Biochemist: The target is the transcription antitermination factor NusB from Mycoplasmopsis.

Target sequence: MEAIKKHKSMRTQRVEIINEIYRTELLEEHFDYQQIIIDNIELTSLQISRLNEIQQRYEFIKKIYGKLINKDWTWDRISPLIRAILINAANEFWSVEPKIVINEAIEITKMFFGSPELDEIETIDNRLYRFVNALLQNFYKTLLHLEMSTK

Starting minibinder: NERKKVKASLVFFKLLFNGAKSKPHPSREAIEILEYMAENLYPKVKKYFPGELPLFDEFFRIYFGQ

Structure prediction before any mutation:
């Protein structure tokens, strides 16, 4: 048990955080960082730090996504799983190189939904990583714009 | 409550597991994540949803030859 904690990859740490956000989005509850860490004794210190940051930024992140996708969609029509991937990634932009953030979100999306390259056939689901990619690019541009505007 | 949270995590596991099953050679990372999730979920699923335990038996049979 303890040795497994020491070998938890960054990809695994992200997917576990995404699971916590997924539960919040699916159940339409408030993100409760303190209850999450009580319930999950195997979280790393980095995961705990990320969960705290996510709680602090949760509504801000959702507000930005809401503005970015209001053409033909609403944020609430996006599946809870895709929303969770997007929320985790958005929070990481404050601490992690944007290329890494976007690449990790894309690879995680492919784990769930596939890709045309791996599946050798194109479907609606296995193109979802393209949507995630596009939205994260726009989210990061919005963050940069907001930083410039506050100065 | 805890029961609803366990059900949500079980659905999350199923979503990732289905993603892996749809591929002839899923990544080693996906299987490792699923294994870790299954180990953490097993006692909770046994408590709240014992009828779902065969799901974990299926996972280990497919990828670990059990």
């Amino acid at each position: 048990m303890e040795a497994i904690k020491k070998h938890k990859s960054m990809r695994t740490q992200r997917v576990e955080i995404i699971n916590e956000i997924y539960r919040t989005e699916l159940l339409e509850e408030h993100f409760d960082y303190q209850q999450i860490i009580i319930d999950n004794i195997e979280l790393t210190s980095l995961q705990i730090s990320r969960l705290n940051e996510i709680q602090q930024r949760y509504e801000f992140i959702k507000k930005i996504y809401g503005k970015l996708i209001n053409k033909d969609w609403t944020w609430d029509r996006i599946s809870p799983l895709i929303r969770a991937i997007l929320i985790n990634a958005a929070n990481e932009f404050w601490s992690v190189e944007p290329k890494i953030v976007i690449n990790e979100a894309i690879e995680i999306t492919k784990m769930f939904f596939g890709s045309p390259e791996l599946d050798e056939i194109e479907t609606i689901d296995n193109r979802l990583y393209r949507f995630v990619n596009a939205l994260l690019q726009n989210f990061y541009k919005t963050l940069l714009h907001l930083e410039m505007s506050t100065k | 409550n805890e029961r609803k949270k366990v059900k949500a995590s079980l659905v999350f596991f199923k979503l990732l597991f289905n993603g892996a099953k749809s591929k002839p050679h899923p990544s080693r990372e996906a299987i490792e994540i699923l294994e870790y999730m299954a180990e953490n979920l097993y006692p909770k699923v046994k408590k709240y949803f014992p009828g779902e335990l065969p799901l974990f038996d299926e996972f280990f049979r497919i990828y670990f030859g059990q």

Structural biologist: Every structure and binding effect here is a computed prediction, and none should be taken as an experimental finding.

Biochemist: Binder E29, in helix 2, forms a salt bridge with target R11. Is E29->D a gain-of-affinity swap?

Structural biologist: Yes, predicted affinity improves, and this variant becomes the template. D29 keeps the bridge and also rests against R11. The shorter side chain may hold the same charge more snugly against the arginine.

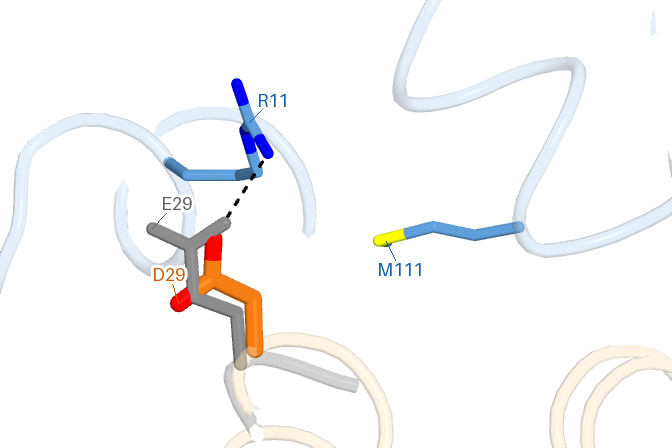
E29->D beside target R11 and M111, with the old side chain gray, the new one orange and target residues blue. Only one of the repeated predictions is pictured each time, with dashes for its possible hydrogen bonds; the description keeps to bonds found in a majority of the models.

Biochemist: Binder F12, in helix 1, sits among target V15, I18, N19, Y22, L81 and F112. Would F12->K help or hurt the interaction?

Structural biologist: Hurt, and badly, in the prediction. No reliable bound arrangement emerges. The site is largely hydrophobic, so burying a charged lysine there is probably too costly.

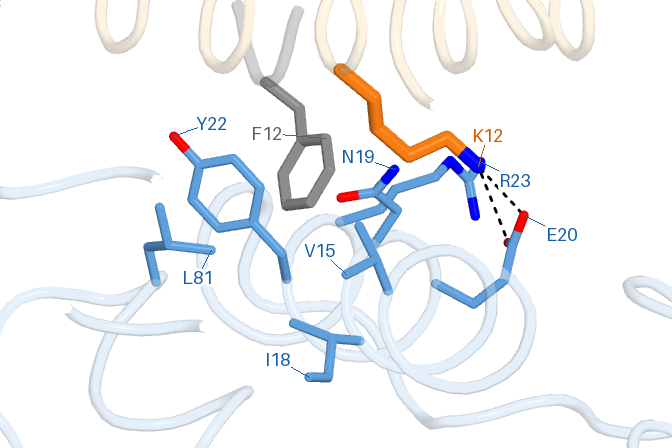
F12->K with target V15, I18, N19, Y22 and L81.

Biochemist: Binder A8, also in helix 1, lies against target R23 and L27. Is binding enhanced by A8->L?

Structural biologist: No, modelled binding is greatly diminished. Leucine touches the same residues, so the contacts alone don't explain it. Perhaps the helix lies too close to the target to fit a bulky, branched side chain.

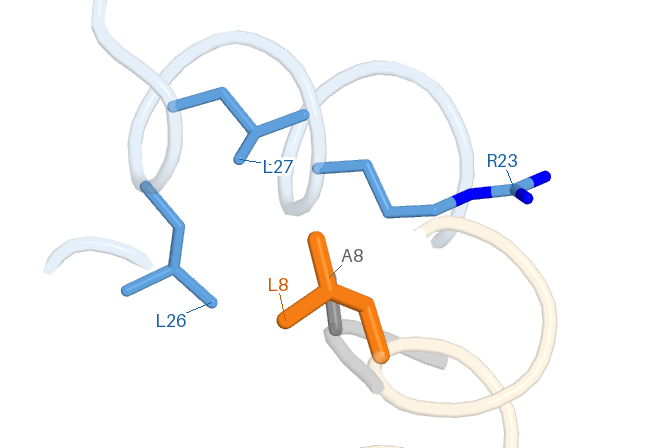
A8->L with target R23, L26 and L27.

Biochemist: Binder L16 leans on target M111 and F112, and binder Y36 on target K6 and K8. If we introduced L16->A + Y36->W, should we expect improvement?

Structural biologist: No, expect a steep decline, with no dependable model of the complex. Alanine plausibly leaves a hydrophobic gap beside M111 and F112, but this variant can't separate that from the larger ring at 36.

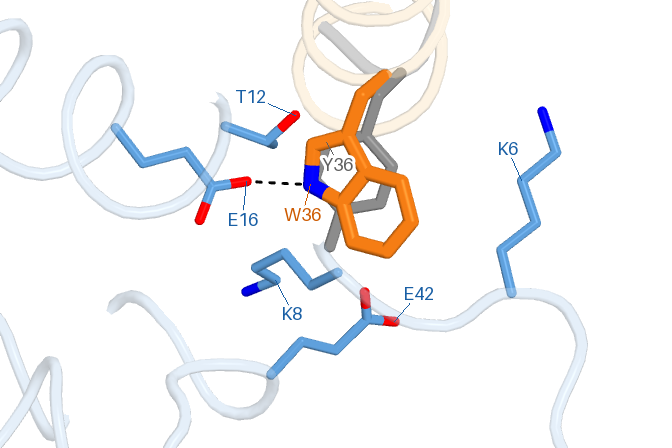
Y36->W with target K6, K8, T12, E16 and E42.

Biochemist: In helix 1, K4 contacts target L27, L16 covers target M111 and F112, and A20 grazes M111. Tighter or looser binding after K4->R + L16->P + A20->T?

Structural biologist: Far looser, by prediction, and the binder can't be placed with confidence. Proline is my suspect, since it lacks a backbone hydrogen-bond donor and tends to break helices, though the other swaps may contribute.

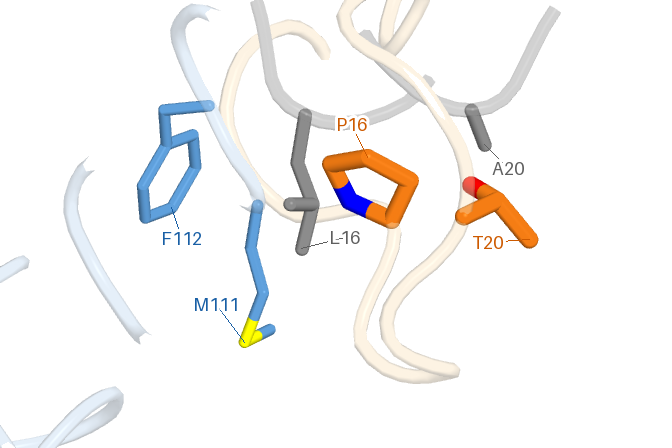
L16->P and A20->T with target M111 and F112.

Biochemist: Binder K5, in helix 1, makes a salt bridge with target D39, and L16 still touches M111 and F112. Does the binder bind better with K5->R + L16->M?

Structural biologist: Yes, it's predicted to bind better, and both swaps enter the template. R5 now bridges to target E29, lies along target R23 and makes a backbone hydrogen bond with it. M16 keeps leucine's partners, while binder I33 takes over the close packing against target R11 from D29. Arginine's reach or methionine's flexibility could be responsible.

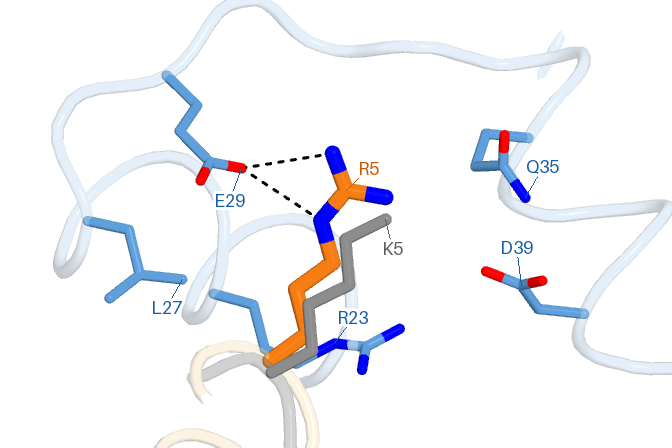
K5->R with target R23, L27, E29, Q35 and D39.

Biochemist: Binder V11, in helix 1, only brushes target Y22. Is V11->L a gain-of-affinity swap?

Structural biologist: No, computed affinity is essentially unchanged, so valine stays. Leucine skims target Y22 and L26, probably too lightly to matter at this edge of the interface.

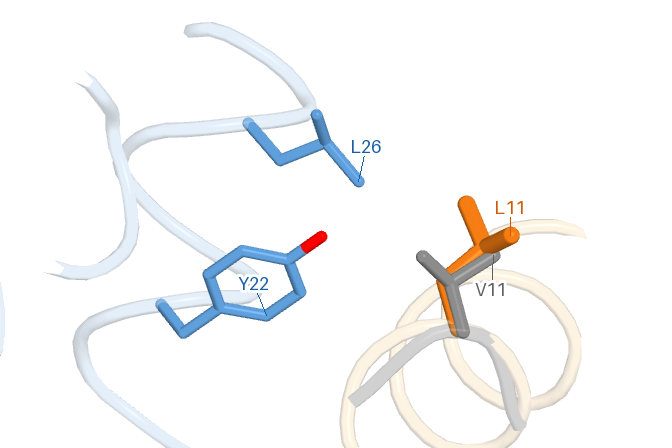
V11->L with target Y22 and L26.

Biochemist: Binder A8 meets target R23 and L27, while G19, later in helix 1, hardly reaches target M111 and F112. Would A8->L + G19->P help or hurt?

Structural biologist: Hurt severely, according to the prediction. L8 keeps its neighbors and P19 just grazes F112. Binder M16 loses M111, binder K23 loses its hydrogen bond to the M111 backbone, and Y36 loses target E16. Proline may distort the helix, but A8->L was already very damaging alone.

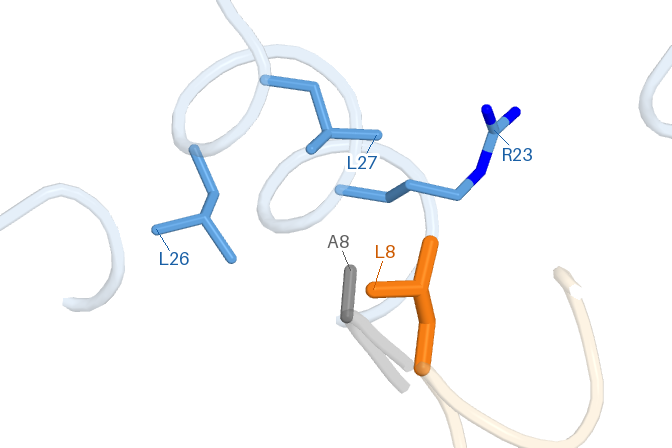
A8->L, drawn with target R23, L26 and L27.

Biochemist: Binder A8 again faces target R23 and L27, and Y36, in helix 2, lies across target K8, T12 and E16. Is binding enhanced by A8->P + Y36->G?

Structural biologist: No, predicted binding is diminished. P8 adds target L26, and helix 1 picks up contacts with target Y22, E29 and L81. However, G36 has no lasting contact, and binder S9 loses its hydrogen bond to target N19. Removing the ring probably costs packing, and both new residues are poor helix formers.

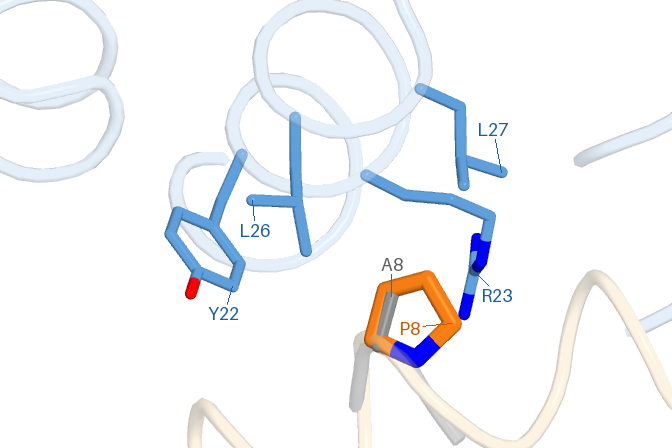
A8->P with target Y22, R23, L26 and L27.

Biochemist: Binder P24, in a loop, skims target L118, and E39, in helix 2, has no stable partner. If we introduced P24->V + E39->D, should we expect improvement?

Structural biologist: No, expect no meaningful change, and the template stands. Neither new residue holds a contact with the target, so these positions seem peripheral.

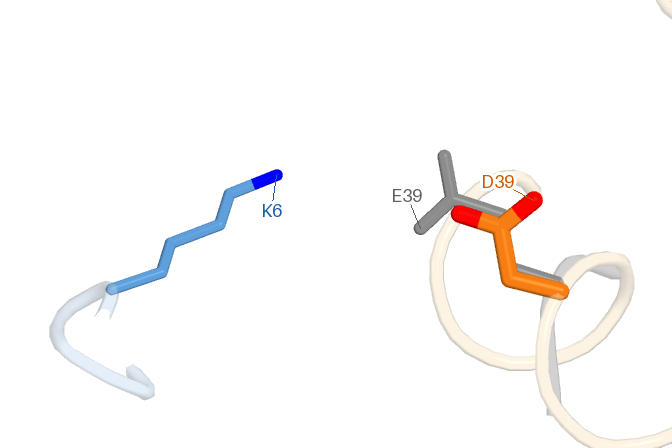
E39->D with target K6.

Biochemist: The binder's loop residue K23 hydrogen-bonds to the backbone of target M111, and A30, in helix 2, touches M111 too. Tighter or looser after K23->R + A30->M?

Structural biologist: Tighter, as modelled, and both are carried forward. Binder R23 hydrogen-bonds to the backbone of target F113 and forms a salt bridge with target D119, while M30 rests on M111. Arginine offers more hydrogen-bond donors and methionine more nonpolar surface, so either could be helping.

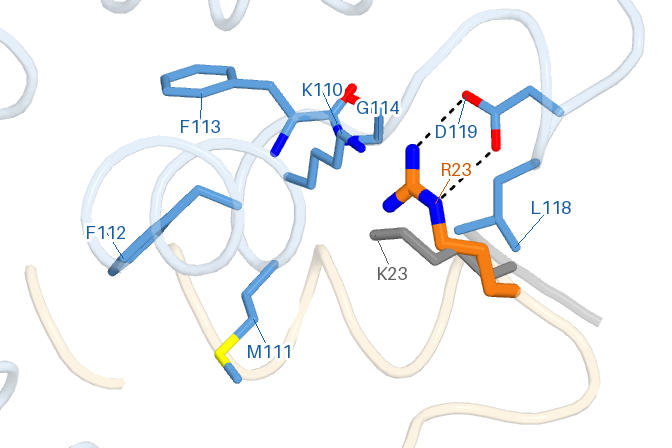
K23->R with target K110, M111, F113 and D119.

Biochemist: Binder G19 barely reaches target M111 and F112, while M37 in helix 2 and F56 in helix 3 have no steady target contact. Does it bind better with G19->Q + M37->L + F56->L?

Structural biologist: Yes, better in the prediction, and all three join the template. Q19 lies against target M111, F112 and F113, L37 brushes target N19, and L56 stays clear. Binder R23 shifts its hydrogen bond to the target's K110 backbone. Replacing glycine may steady the helix and add packing, but the leucines could matter through the binder's own fold.

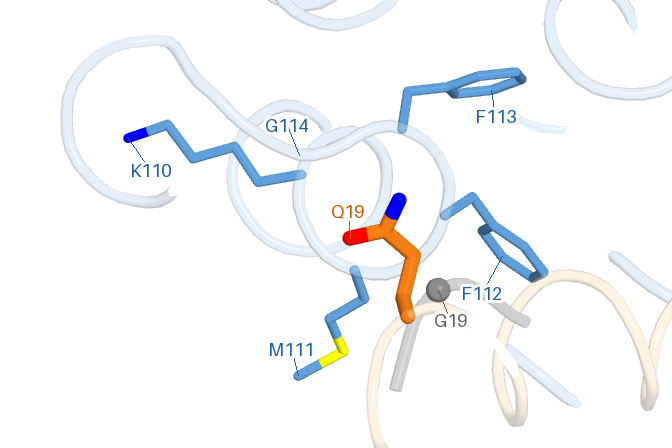
G19->Q with target K110, M111, F112 and F113.

Biochemist: Binder S27, in the loop, lightly touches target M111, and M30 sits against it. Is S27->T + M30->F a gain-of-affinity change?

Structural biologist: No, it reduces predicted affinity. F30 still meets M111, but T27 has no steady contact. Binder E32 loses its hydrogen bond to the backbone of target S9, although binder N40 gains one to target N40. A rigid ring may fit less well than methionine, though the threonine could share the blame.

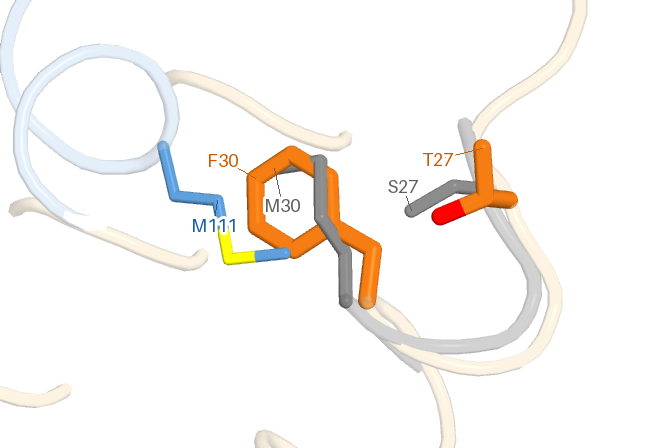
M30->F and S27->T with target M111.

Biochemist: Binder Q19 spans target M111, F112 and F113, and Y36 contacts target K8 and T12. Would Q19->A + Y36->W help or hurt?

Structural biologist: Neither, really, by prediction, so the template stays. A19 keeps only F112, while W36 retains tyrosine's partners. Unless the effects cancel, glutamine's extra contacts are dispensable and tryptophan is tolerated. That points toward L16->A as the trouble in the earlier tryptophan variant.

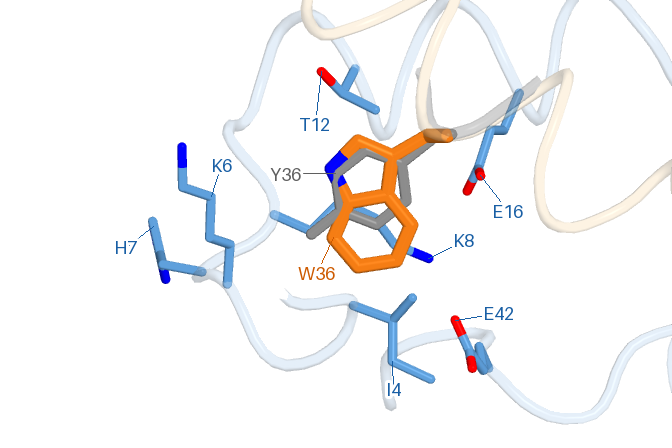
Y36->W with target K6, K8, T12 and E16.

Biochemist: Binder M16 touches target M111 and F112, D29 pairs with target R11, and E35, in helix 2, pairs with target K6. Is binding enhanced by M16->I + D29->Y + E35->L?

Structural biologist: No, computed binding is diminished. I16 keeps its partners, Y29 lies against target S9 and R11, and L35 has no steady contact. Both salt bridges are gone, and binder R23's gains at target L118 and D119 apparently don't compensate. Losing acids opposite this basic stretch is the likely cost, though isoleucine's branching may contribute.

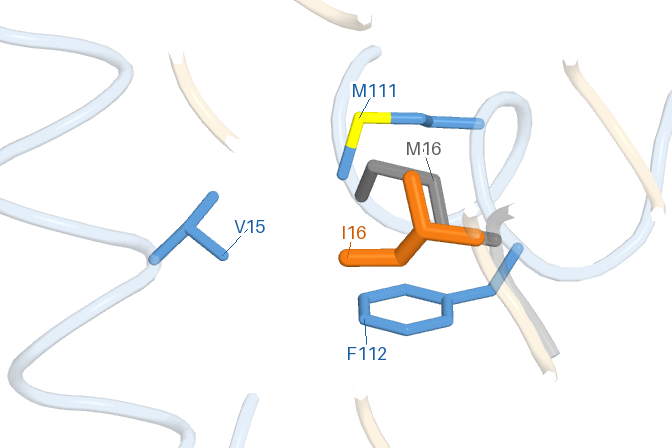
M16->I with target V15, M111 and F112.

Biochemist: Binder M16 and M30 both contact target M111, and M16 also reaches F112. If we introduced M16->A + M30->F, should we expect improvement?

Structural biologist: No, expect a decline. A16 keeps only F112 and F30 stays on M111. Binder L15 loses F112, and E32 loses its hydrogen bonding to target S9. Alanine probably underfills the patch, but each of these residues has appeared in another weaker variant, so neither is singled out.

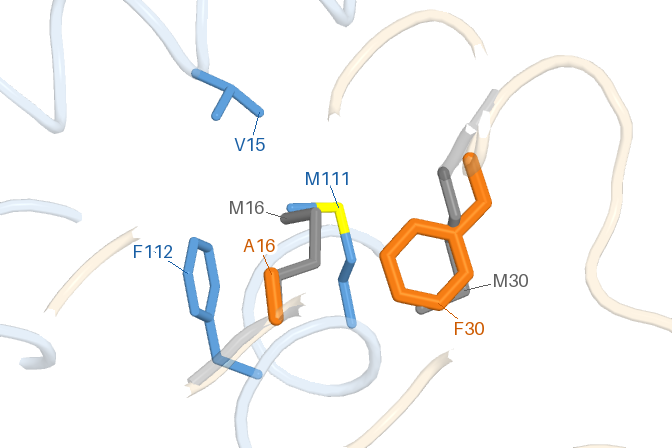
M16->A and M30->F with target V15, M111 and F112.

Biochemist: Back to binder Q19, against target M111, F112 and F113. Tighter or looser after Q19->E?

Structural biologist: Neither, really, as modelled, and glutamine stays. E19 keeps M111 and F112 but brings its negative charge near target D119. The position may be exposed enough for water to soften that repulsion.

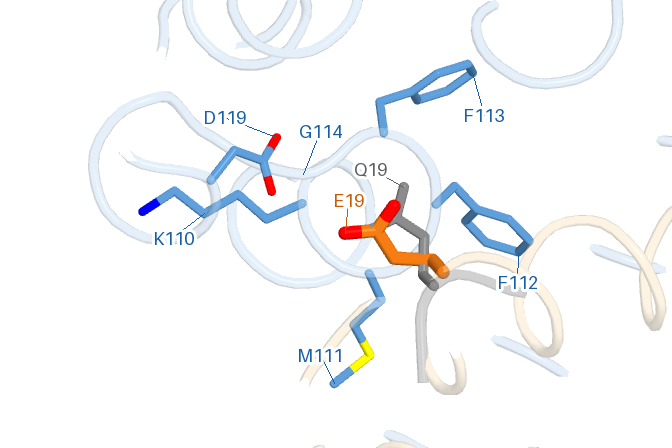
Q19->E with target M111, F112, F113 and D119.

Biochemist: Binder F12 still nestles among target V15, I18, N19, Y22, L81 and F112. Does it bind better with F12->L?

Structural biologist: No, predicted binding is about the same, so phenylalanine stays. L12 keeps only N19, Y22 and F112, and binder L15 loses F112. Set beside the lysine result, this suggests that hydrophobic character matters more here than an aromatic ring.

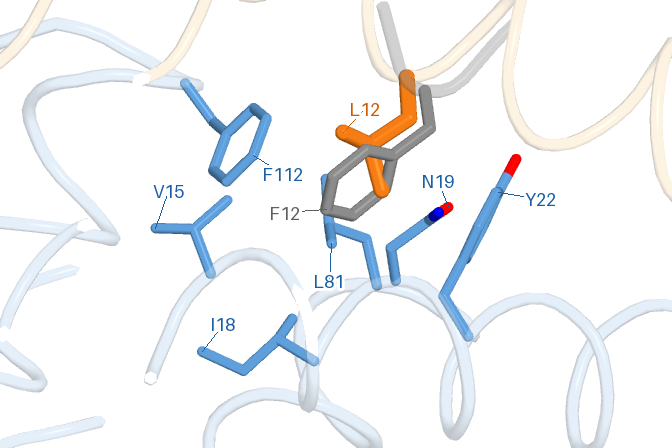
F12->L with target V15, I18, N19, Y22, L81 and F112.

Biochemist: Which design comes out best overall?

Structural biologist: The template carrying K5->R + L16->M + G19->Q + K23->R + E29->D + A30->M + M37->L + F56->L. It is predicted to bind far better than the start, with a confidently modelled interface.

Final sequence: NERKRVKASLVFFKLMFNQAKSRPHPSRDMIEILEYLAENLYPKVKKYFPGELPLLDEFFRIYFGQ

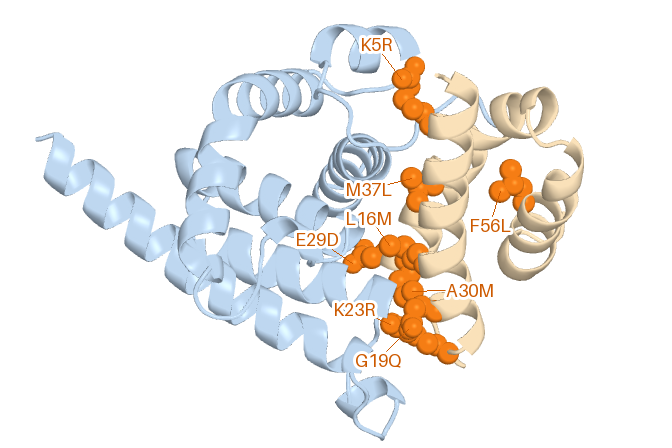
The final complex, with the target pale blue, the binder pale orange and side chains that differ from the start as orange spheres.

Biochemist: So what does this target want from a binder?

Structural biologist: The predictions favor a hydrophobic center: phenylalanine or leucine at binder position 12, facing target Y22 and F112, with M16, M30 and I33 gathered around target M111. Position 8 does best as a small alanine, and 36 suits an aromatic ring against target K8 and T12. Position 19 appears to accept glutamine, glutamate or alanine.

Around that center, they favor complementary polar groups: aspartate at 29 for target R11, glutamate at 35 for target K6, and arginines at 5 and 23 for target E29 and the backbone near K110. Of these, only the aspartate's benefit is isolated.

They clearly disfavor lysine at 12 and leucine at 8. With less certainty, because the swaps come in combination, they argue against proline in helix 1, alanine at 16, phenylalanine at 30, glycine at 36 and removing the acids at 29 and 35.